Fitting a nanobody to a Pseudomonas HEAT repeat protein

A surface that mixes greasy patches with charged side chains poses a chemical problem: covering the patches releases water, but covering a charge is costly unless it finds a new partner. The largely helical site on this target, a HEAT repeat-containing protein from Pseudomonas, posed that problem to a nanobody. All structures here were modeled, and the effects on binding are computed estimates that no experiment has tested.

Target sequence: MMNYQAPQPYNKRALEKAFASRDVKSICEALVSVALNDPDWRWAQSKCLEFLRNESPDVRGLAATCLGHIARIHRQLDKEKVLIALREHLDDNIISGQIADALDDIDMFLR

Starting nanobody: QVQLQESGGGLVQPGGSLRLSCAASGFTLMSFIMSWVRQAPGEGREWVSDITFMISITFYADSVKGRFTIARDNVKNTLYLLMDSLKSDDTAVYYCARRSDFAPDDLENYRHWGQGTQVTVSS

The two are predicted to dock like this:
Amino acid sequence: MMNYQAPQPYNKRALEKAFASRDVKSICEALVSVALNDPDWRWAQSKCLEFLRNESPDVRGLAATCLGHIARIHRQLDKEKVLIALREHLDDNIISGQIADALDDIDMFLR
Amino acid sequence: QVQLQESGGGLVQPGGSLRLSCAASGFTLMSFIMSWVRQAPGEGREWVSDITFMISITFYADSVKGRFTIARDNVKNTLYLLMDSLKSDDTAVYYCARRSDFAPDDLENYRHWGQGTQVTVSS
């Protein structure tokens, strides 16, 4: 049986503190936790879109991966908005693989 | 072009240890979710472990927790699986794979695969 455990407990107050920090590790752990565990896909999408613009390519790439995951799990997100945001990063050589994977997930799971 | 090449498999006695390696080229390991997946004779593929991103978030199947450790060397762009306390049930071909997201049960999520390396645990 394959089980993922979020790197920190699902607690929106704790997650919002992590998102407000300047710590790349804390932000990344929070993004993973939200993408894996949040039944509220709108809030999860909102955080991923925000951090897709982050200065750190590690954060940006993870945010893209998380958007693809939200599409897979919820079969729902603001498709046009998310596609526009992801396509802004097509020239970003550092995260282009993660962008491509996310776009493929969205195409596959949101028809 | 993305390539993955596993090595380090072999025959070992129960209770023994092995270290598997997966050399990656065409991409940077730490930017992606990297997995070890195994396939025992006559069975389907079973997810073993993931390591993700520069911060090294790791996940393990319940069957290997406490015995296996996933690791990577970012300088060599090489993924490892350190296997301790090996059991006959661990006998399988072990694959290194790159995934697109966090769904380990969905085979289409495994976008790139290595050729596999055989691990045999037998007295």

Each design was made from the best one so far, called the baseline, and compared with it. Swaps were always in the binder, whose three binding loops are CDR1, CDR2 and CDR3.

Following Phe32→Trp + Asp106→Leu, the binder was predicted to bind far more weakly than the start. Phe32 in CDR1 had rested against target Gly97 and Gln98, and Asp106 in CDR3 had formed a salt bridge with target Arg72. The variant could not be placed reliably, so the larger ring, the lost charge or both may have been responsible.

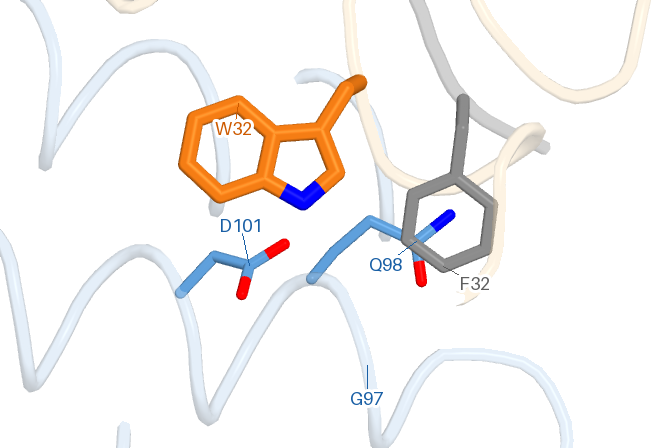
Phe32→Trp beside target Gly97, Gln98 and Asp101, with the old side chain gray, the new one orange and target residues blue. Here and below, any dashes link polar atoms that lie close in one sampled model; the description keeps to bonds found in a majority of the models.

For Phe102→Leu + Arg111→Lys, the computed call was weaker binding than the baseline. In CDR3, Phe102 had nestled among target Tyr4, Val32, Leu36 and His69, while Arg111 paired with target Asp101, Asp104 and Asp105. No dependable pose emerged. Both swaps kept the general chemistry, which suggested that shape or reach mattered for at least one.

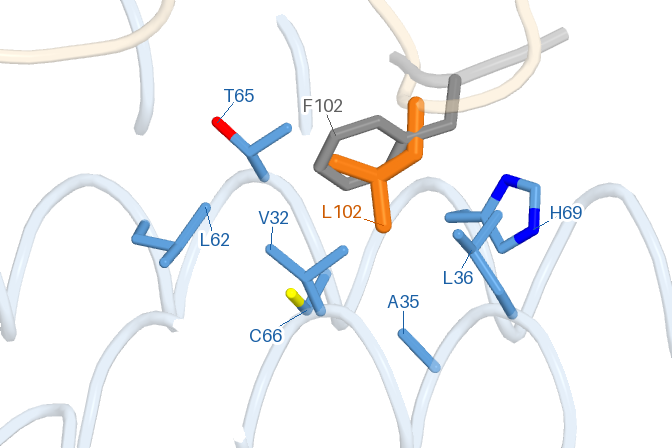
Phe102→Leu among target Val32, Leu36 and His69.

One would expect the Phe32→Tyr + Ser100→Arg design to bind far more tightly than the baseline. Ser100 in CDR3 had simply touched target Asp101. Arg100 kept that contact and added a salt bridge to target Asp105, despite lying near the positive target Arg72, while binder Arg111 gave up its bridge to the same aspartate. Tyr32 stayed against target Gln98. The new charge pair was a plausible cause, but neither swap was tested alone. Both were carried forward.

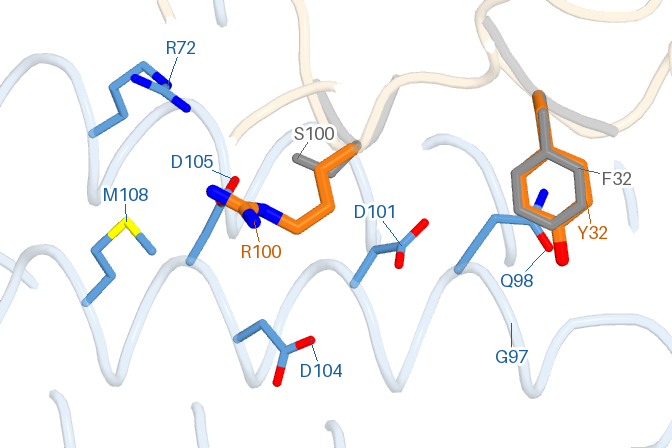
Ser100→Arg and Phe32→Tyr with target Arg72, Gln98, Asp101 and Asp105.

With Met30→Arg in place, modeled binding was stronger than for the baseline. Met30 in CDR1 had made no lasting contact, whereas arginine formed a salt bridge with target Asp58. A long, positive side chain apparently put an idle position to work, and the swap was kept.

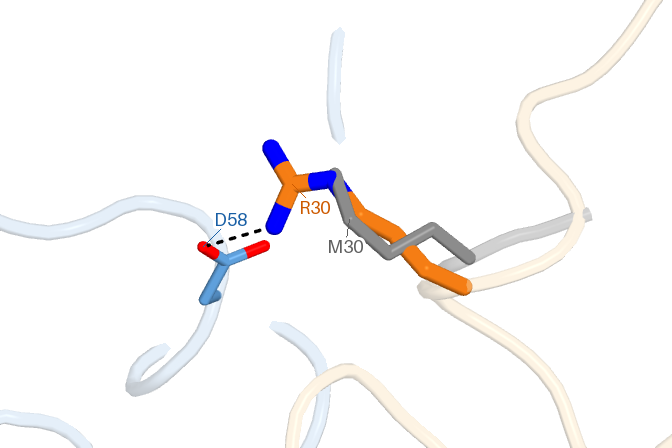
Met30→Arg beside target Asp58.

Asn109→Trp gave what was predicted to be a far poorer binder than the baseline. Asn109 in CDR3 had been hydrogen-bonded to target Arg72. Tryptophan is much bulkier and lacks the amide oxygen that can accept such a bond, although the variant's pose was too uncertain to confirm either explanation.

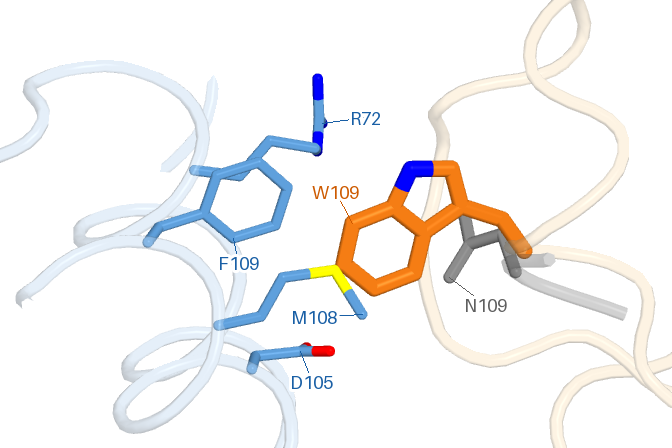
Asn109→Trp near target Arg72, Asp105, Met108 and Phe109.

When Asp101→His + Asp106→Gln was introduced, the computed verdict was severe impairment. Both of these CDR3 aspartates had formed salt bridges with target Arg72, and the design had no well-defined pose without them. Removing both negative partners of that arginine was the likely cost.

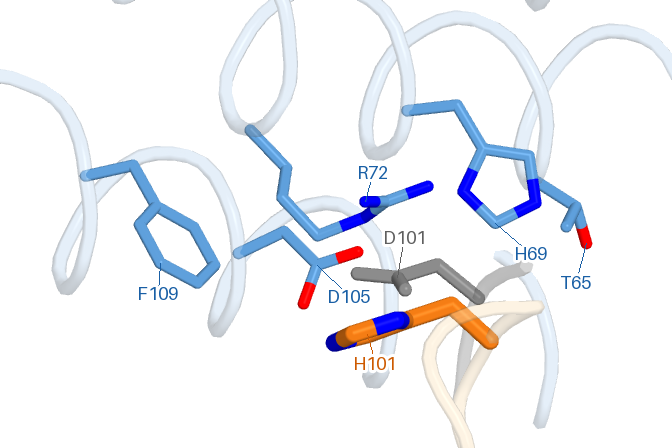
Binder Asp101→His near target His69, Arg72 and Asp105.

Following Ser31→Asn + Phe53→Val, the binder was predicted to bind about as strongly as before. Asn31 in CDR1 kept the backbone hydrogen bond to target Gln98 and added a bond to the backbone of target Ile94. In CDR2, Phe53 had leaned on target Leu62 and Thr65, while valine touched target Asp58 instead. Gains and losses may have canceled, and the baseline stayed.

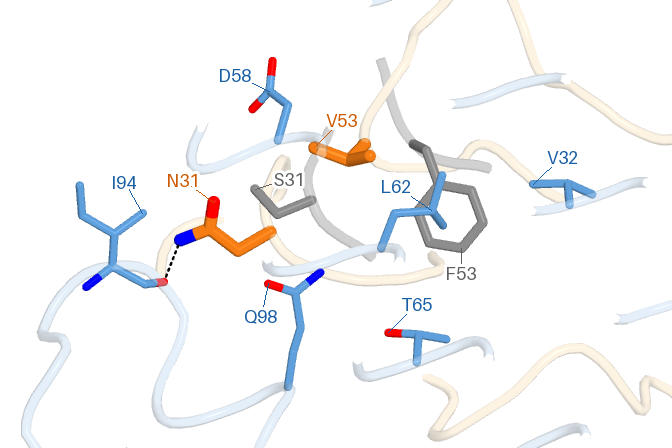
Phe53→Val and Ser31→Asn with target Asp58, Leu62, Thr65, Ile94 and Gln98.

For Met54→Leu + Asp101→Ser, the prediction was greatly weakened binding. Met54 in CDR2 had lain against target Val24 and Asp58, and binder Asp101 had paired with target Arg72. The modeling did not settle on an arrangement. The lost charge was again a suspect, but the branched leucine could have contributed.

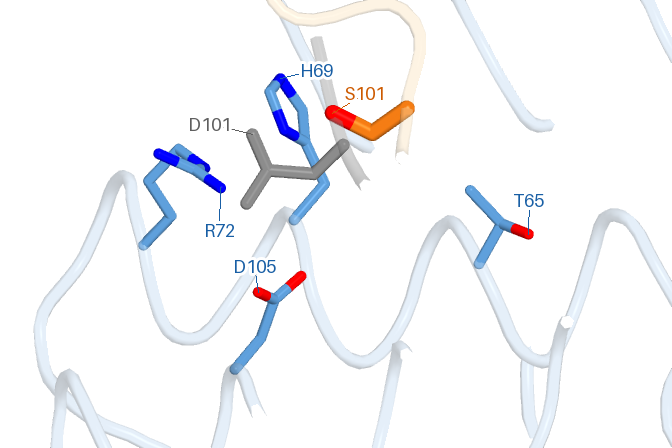
Binder Asp101→Ser near target Thr65, His69, Arg72 and Asp105.

One would expect the Ile55→Arg design to bind far more weakly than the baseline. Ile55 in CDR2 had fitted against target Lys25, Cys28 and Glu29. Arginine might in principle have paired with the glutamate, but no reliable complex was found. A long, charged chain probably suited this spot beside a lysine less well than a compact, greasy one.

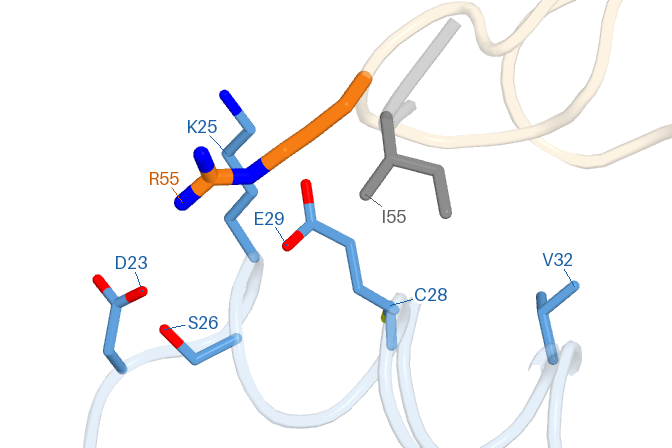
Ile55→Arg with target Lys25, Cys28 and Glu29.

With Ile55→Val in place, predicted binding was far weaker than for the baseline. Valine, one carbon shorter, still met target Cys28 and Glu29 but no longer reached Lys25, while binder Phe59 gained contact with target Pro7. The shorter reach may have mattered, though so small a change hardly explained the size of the drop.

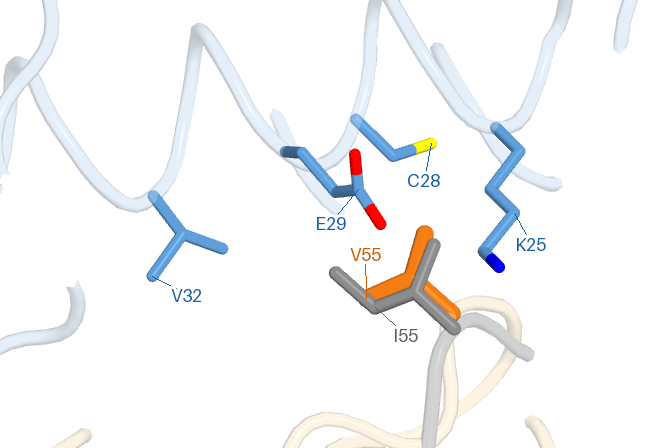
Ile55→Val with target Lys25, Cys28, Glu29 and Val32.

Tyr32→Gln + Asp50→Leu made a design expected to be a much poorer binder than the baseline. Tyr32 had covered target Gly97 and Gln98, and Asp50 in CDR2 had hydrogen-bonded to target Tyr4, a loop residue. A flat ring and a polar partner vanished together, leaving no trustworthy pose and no way to divide the blame.

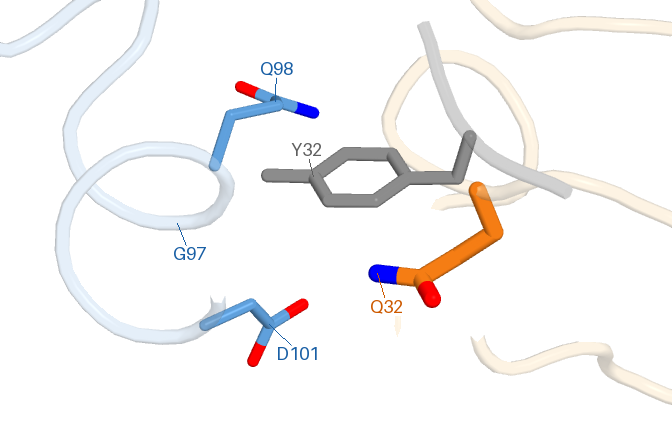
Tyr32→Gln beside target Gly97, Gln98 and Asp101.

When Ser31→Asn was introduced alone, the modeled verdict was impairment. The backbone hydrogen bond to target Gln98 remained, so the contacts did not explain the decline. The bond to target Ile94 seen in the earlier pair was absent, and the comparison suggested that Phe53→Val had offset a cost of asparagine there.

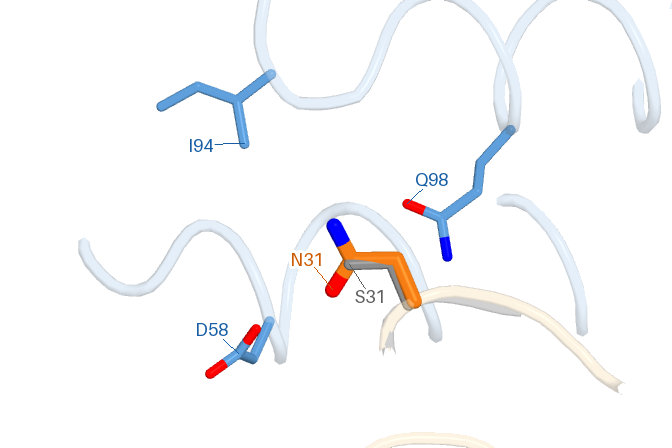
Ser31→Asn near target Asp58, Ile94 and Gln98.

Following Thr52→Ile, the binder was predicted to bind more strongly. Thr52 in CDR2 had lacked a steady partner, but isoleucine settled against target Leu62, and burying these two greasy side chains plausibly supplied the gain. Nearby contacts shifted too: binder Phe53 left target Leu62 and Thr65, binder Met54 left target Val24, and binder Arg30 and Ser31 gained contacts with target Asp58. This design became the baseline.

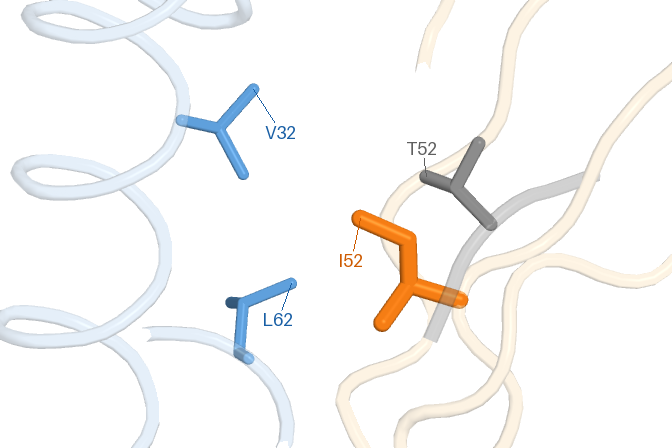
Thr52→Ile beside target Val32 and Leu62.

For binder Asp101→Asn, the computed call was binding far weaker than the baseline. Asparagine is nearly the same size as aspartate but neutral, making this a clean test of charge. It replaced a like-charge encounter with target Asp105 with a hydrogen bond, yet lost the salt bridge to target Arg72. Neighboring Phe102 also lost its backbone hydrogen bond to target His69. The salt bridge seemed worth more than the repulsion cost.

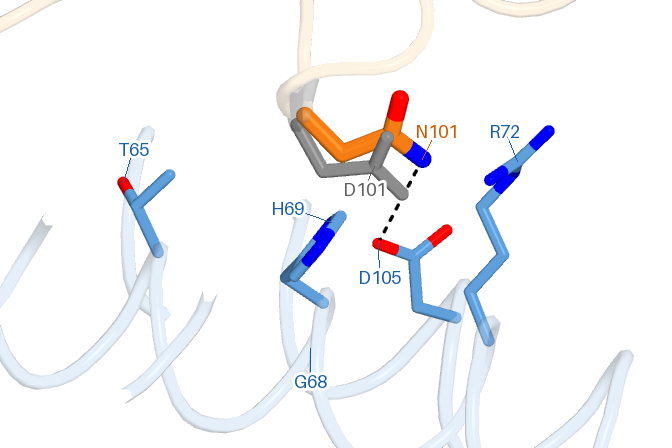
Binder Asp101→Asn near target His69, Arg72 and Asp105.

One would expect Ile55→Val, now made on the baseline carrying Ile52, to leave binding about as tight as before. Isoleucine and valine both touched target Lys25 and Cys28 this time. Keeping the lysine contact may be why a previously costly swap was tolerated, a reminder that effects depend on the surrounding sequence. The baseline retained isoleucine.

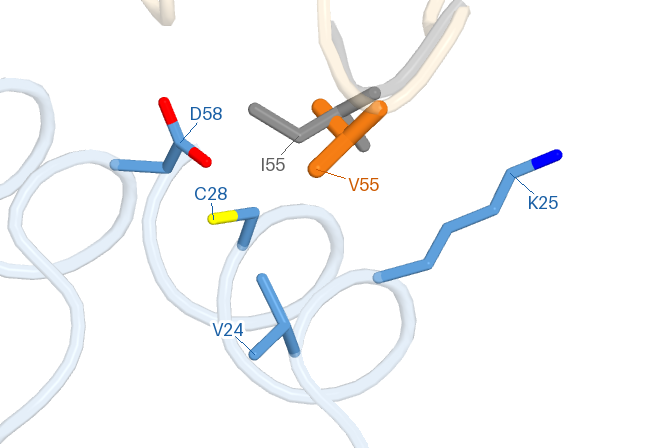
Ile55→Val with target Val24, Lys25, Cys28 and Asp58.

With Tyr32→Ala in place, modeled binding was much weaker than for the baseline. The tyrosine had lain over target Gly97 and Gln98 and, in this baseline, hydrogen-bonded to the glycine's backbone. The variant's placement was uncertain, but alanine's lone methyl group presumably replaced neither the ring's surface nor that bond.

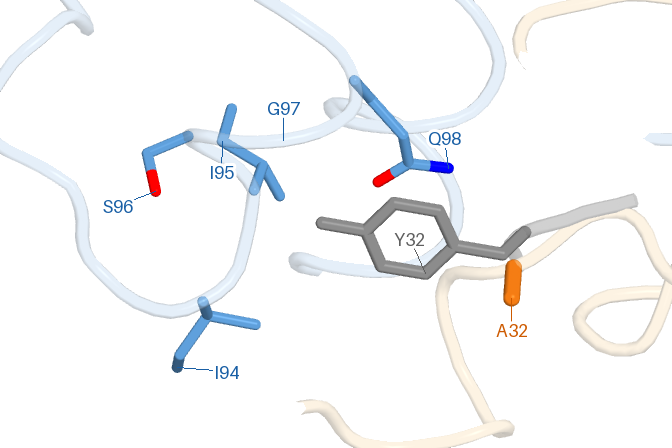
Tyr32→Ala with target Ile94 through Gln98.

Phe102→Met yielded a binder predicted to be far poorer than the baseline. The ring had occupied a pocket lined by target Tyr4, Val32, Leu36, Thr65, Cys66 and His69. Methionine is also hydrophobic, yet it gave no convincing pose, perhaps because a slender, flexible chain could not stand in for a broad, rigid ring.

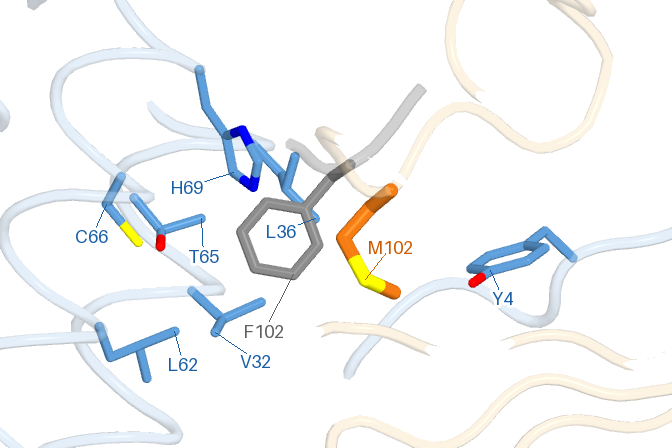
Phe102→Met among target Tyr4, Val32, Leu36, Thr65, Cys66 and His69.

When Asp101→Tyr was introduced into the binder, the predicted verdict was a large impairment. Tyrosine still touched target His69, Arg72 and Asp105 and even reached target Phe109. However, it could not form the salt bridge to target Arg72, and binder Asp106 lost its own bridge as well. Extra packing apparently did not repay the missing charge pairs.

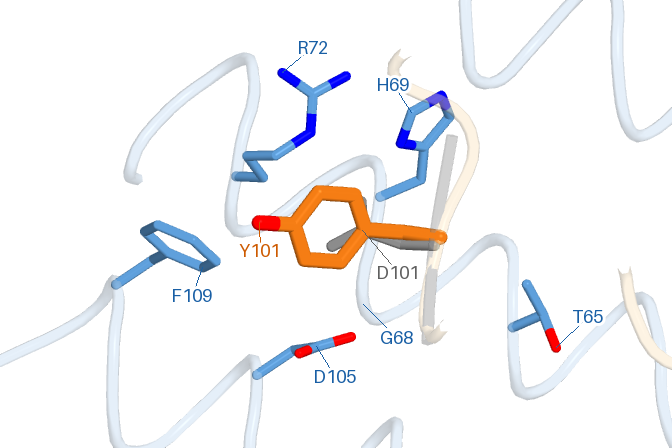
Binder Asp101→Tyr near target His69, Arg72, Asp105 and Phe109.

Following Phe102→Ile, the binder was expected to bind far more weakly. Isoleucine stayed among target Val32, Leu36 and His69 and added Ala35, but no longer pressed against Tyr4, Thr65 or Cys66. Its backbone hydrogen bond moved from target His69 to Tyr4, and binder Arg30 and Ser31 lost some contacts with target Asp58. The branched side chain seemed to fill the pocket only partly.

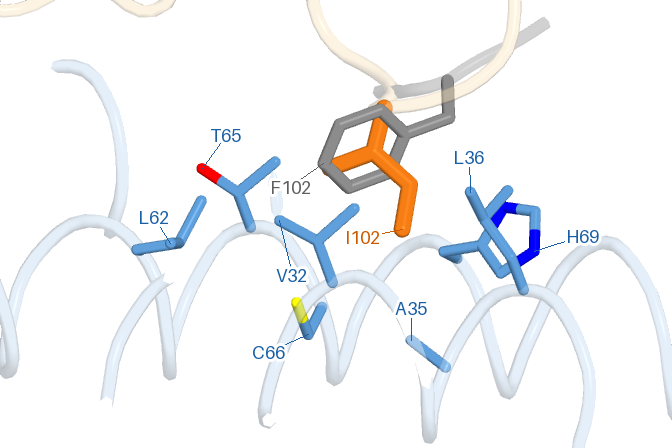
Phe102→Ile among target Val32, Ala35, Leu36, Thr65, Cys66 and His69.

The best design overall carried Met30→Arg + Phe32→Tyr + Thr52→Ile + Ser100→Arg. It was predicted to bind far better than the start, with a confidently modeled interface.

Final nanobody: QVQLQESGGGLVQPGGSLRLSCAASGFTLRSYIMSWVRQAPGEGREWVSDIIFMISITFYADSVKGRFTIARDNVKNTLYLLMDSLKSDDTAVYYCARRRDFAPDDLENYRHWGQGTQVTVSS

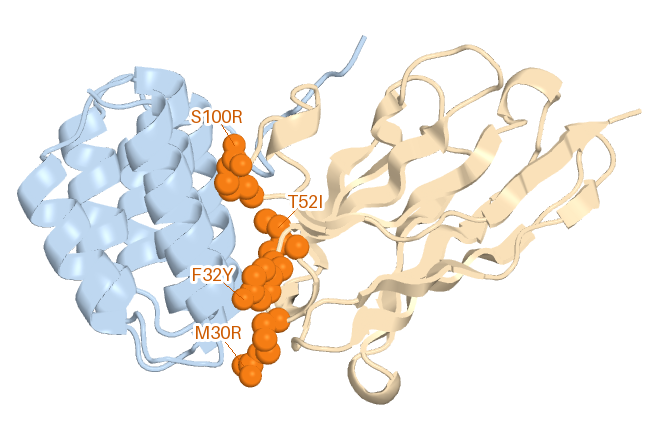
The whole final complex, with the target pale blue, the binder pale orange and the side chains that differ from the start as orange spheres.

The predictions favored a CDR3 with phenylalanine at 102, filling the pocket around target Val32 and Leu36, and aspartate at 101, facing target Arg72. They also supported binder Asp106 beside that arginine, and binder Arg100 and Arg111 opposite target Asp105 and Asp104, although those positions were changed only in pairs. In CDR1 they favored arginine at 30 for target Asp58, serine at 31, and tyrosine at 32 over target Gly97 and Gln98. In CDR2 they favored isoleucine at 52, against target Leu62, and at 55, where valine was tolerated in only one setting. The changes to avoid, by these estimates, were neutralizing the partners of target Arg72, trading the rings at 32 or 102 for nonaromatic side chains, and placing arginine at 55 or tryptophan at 109.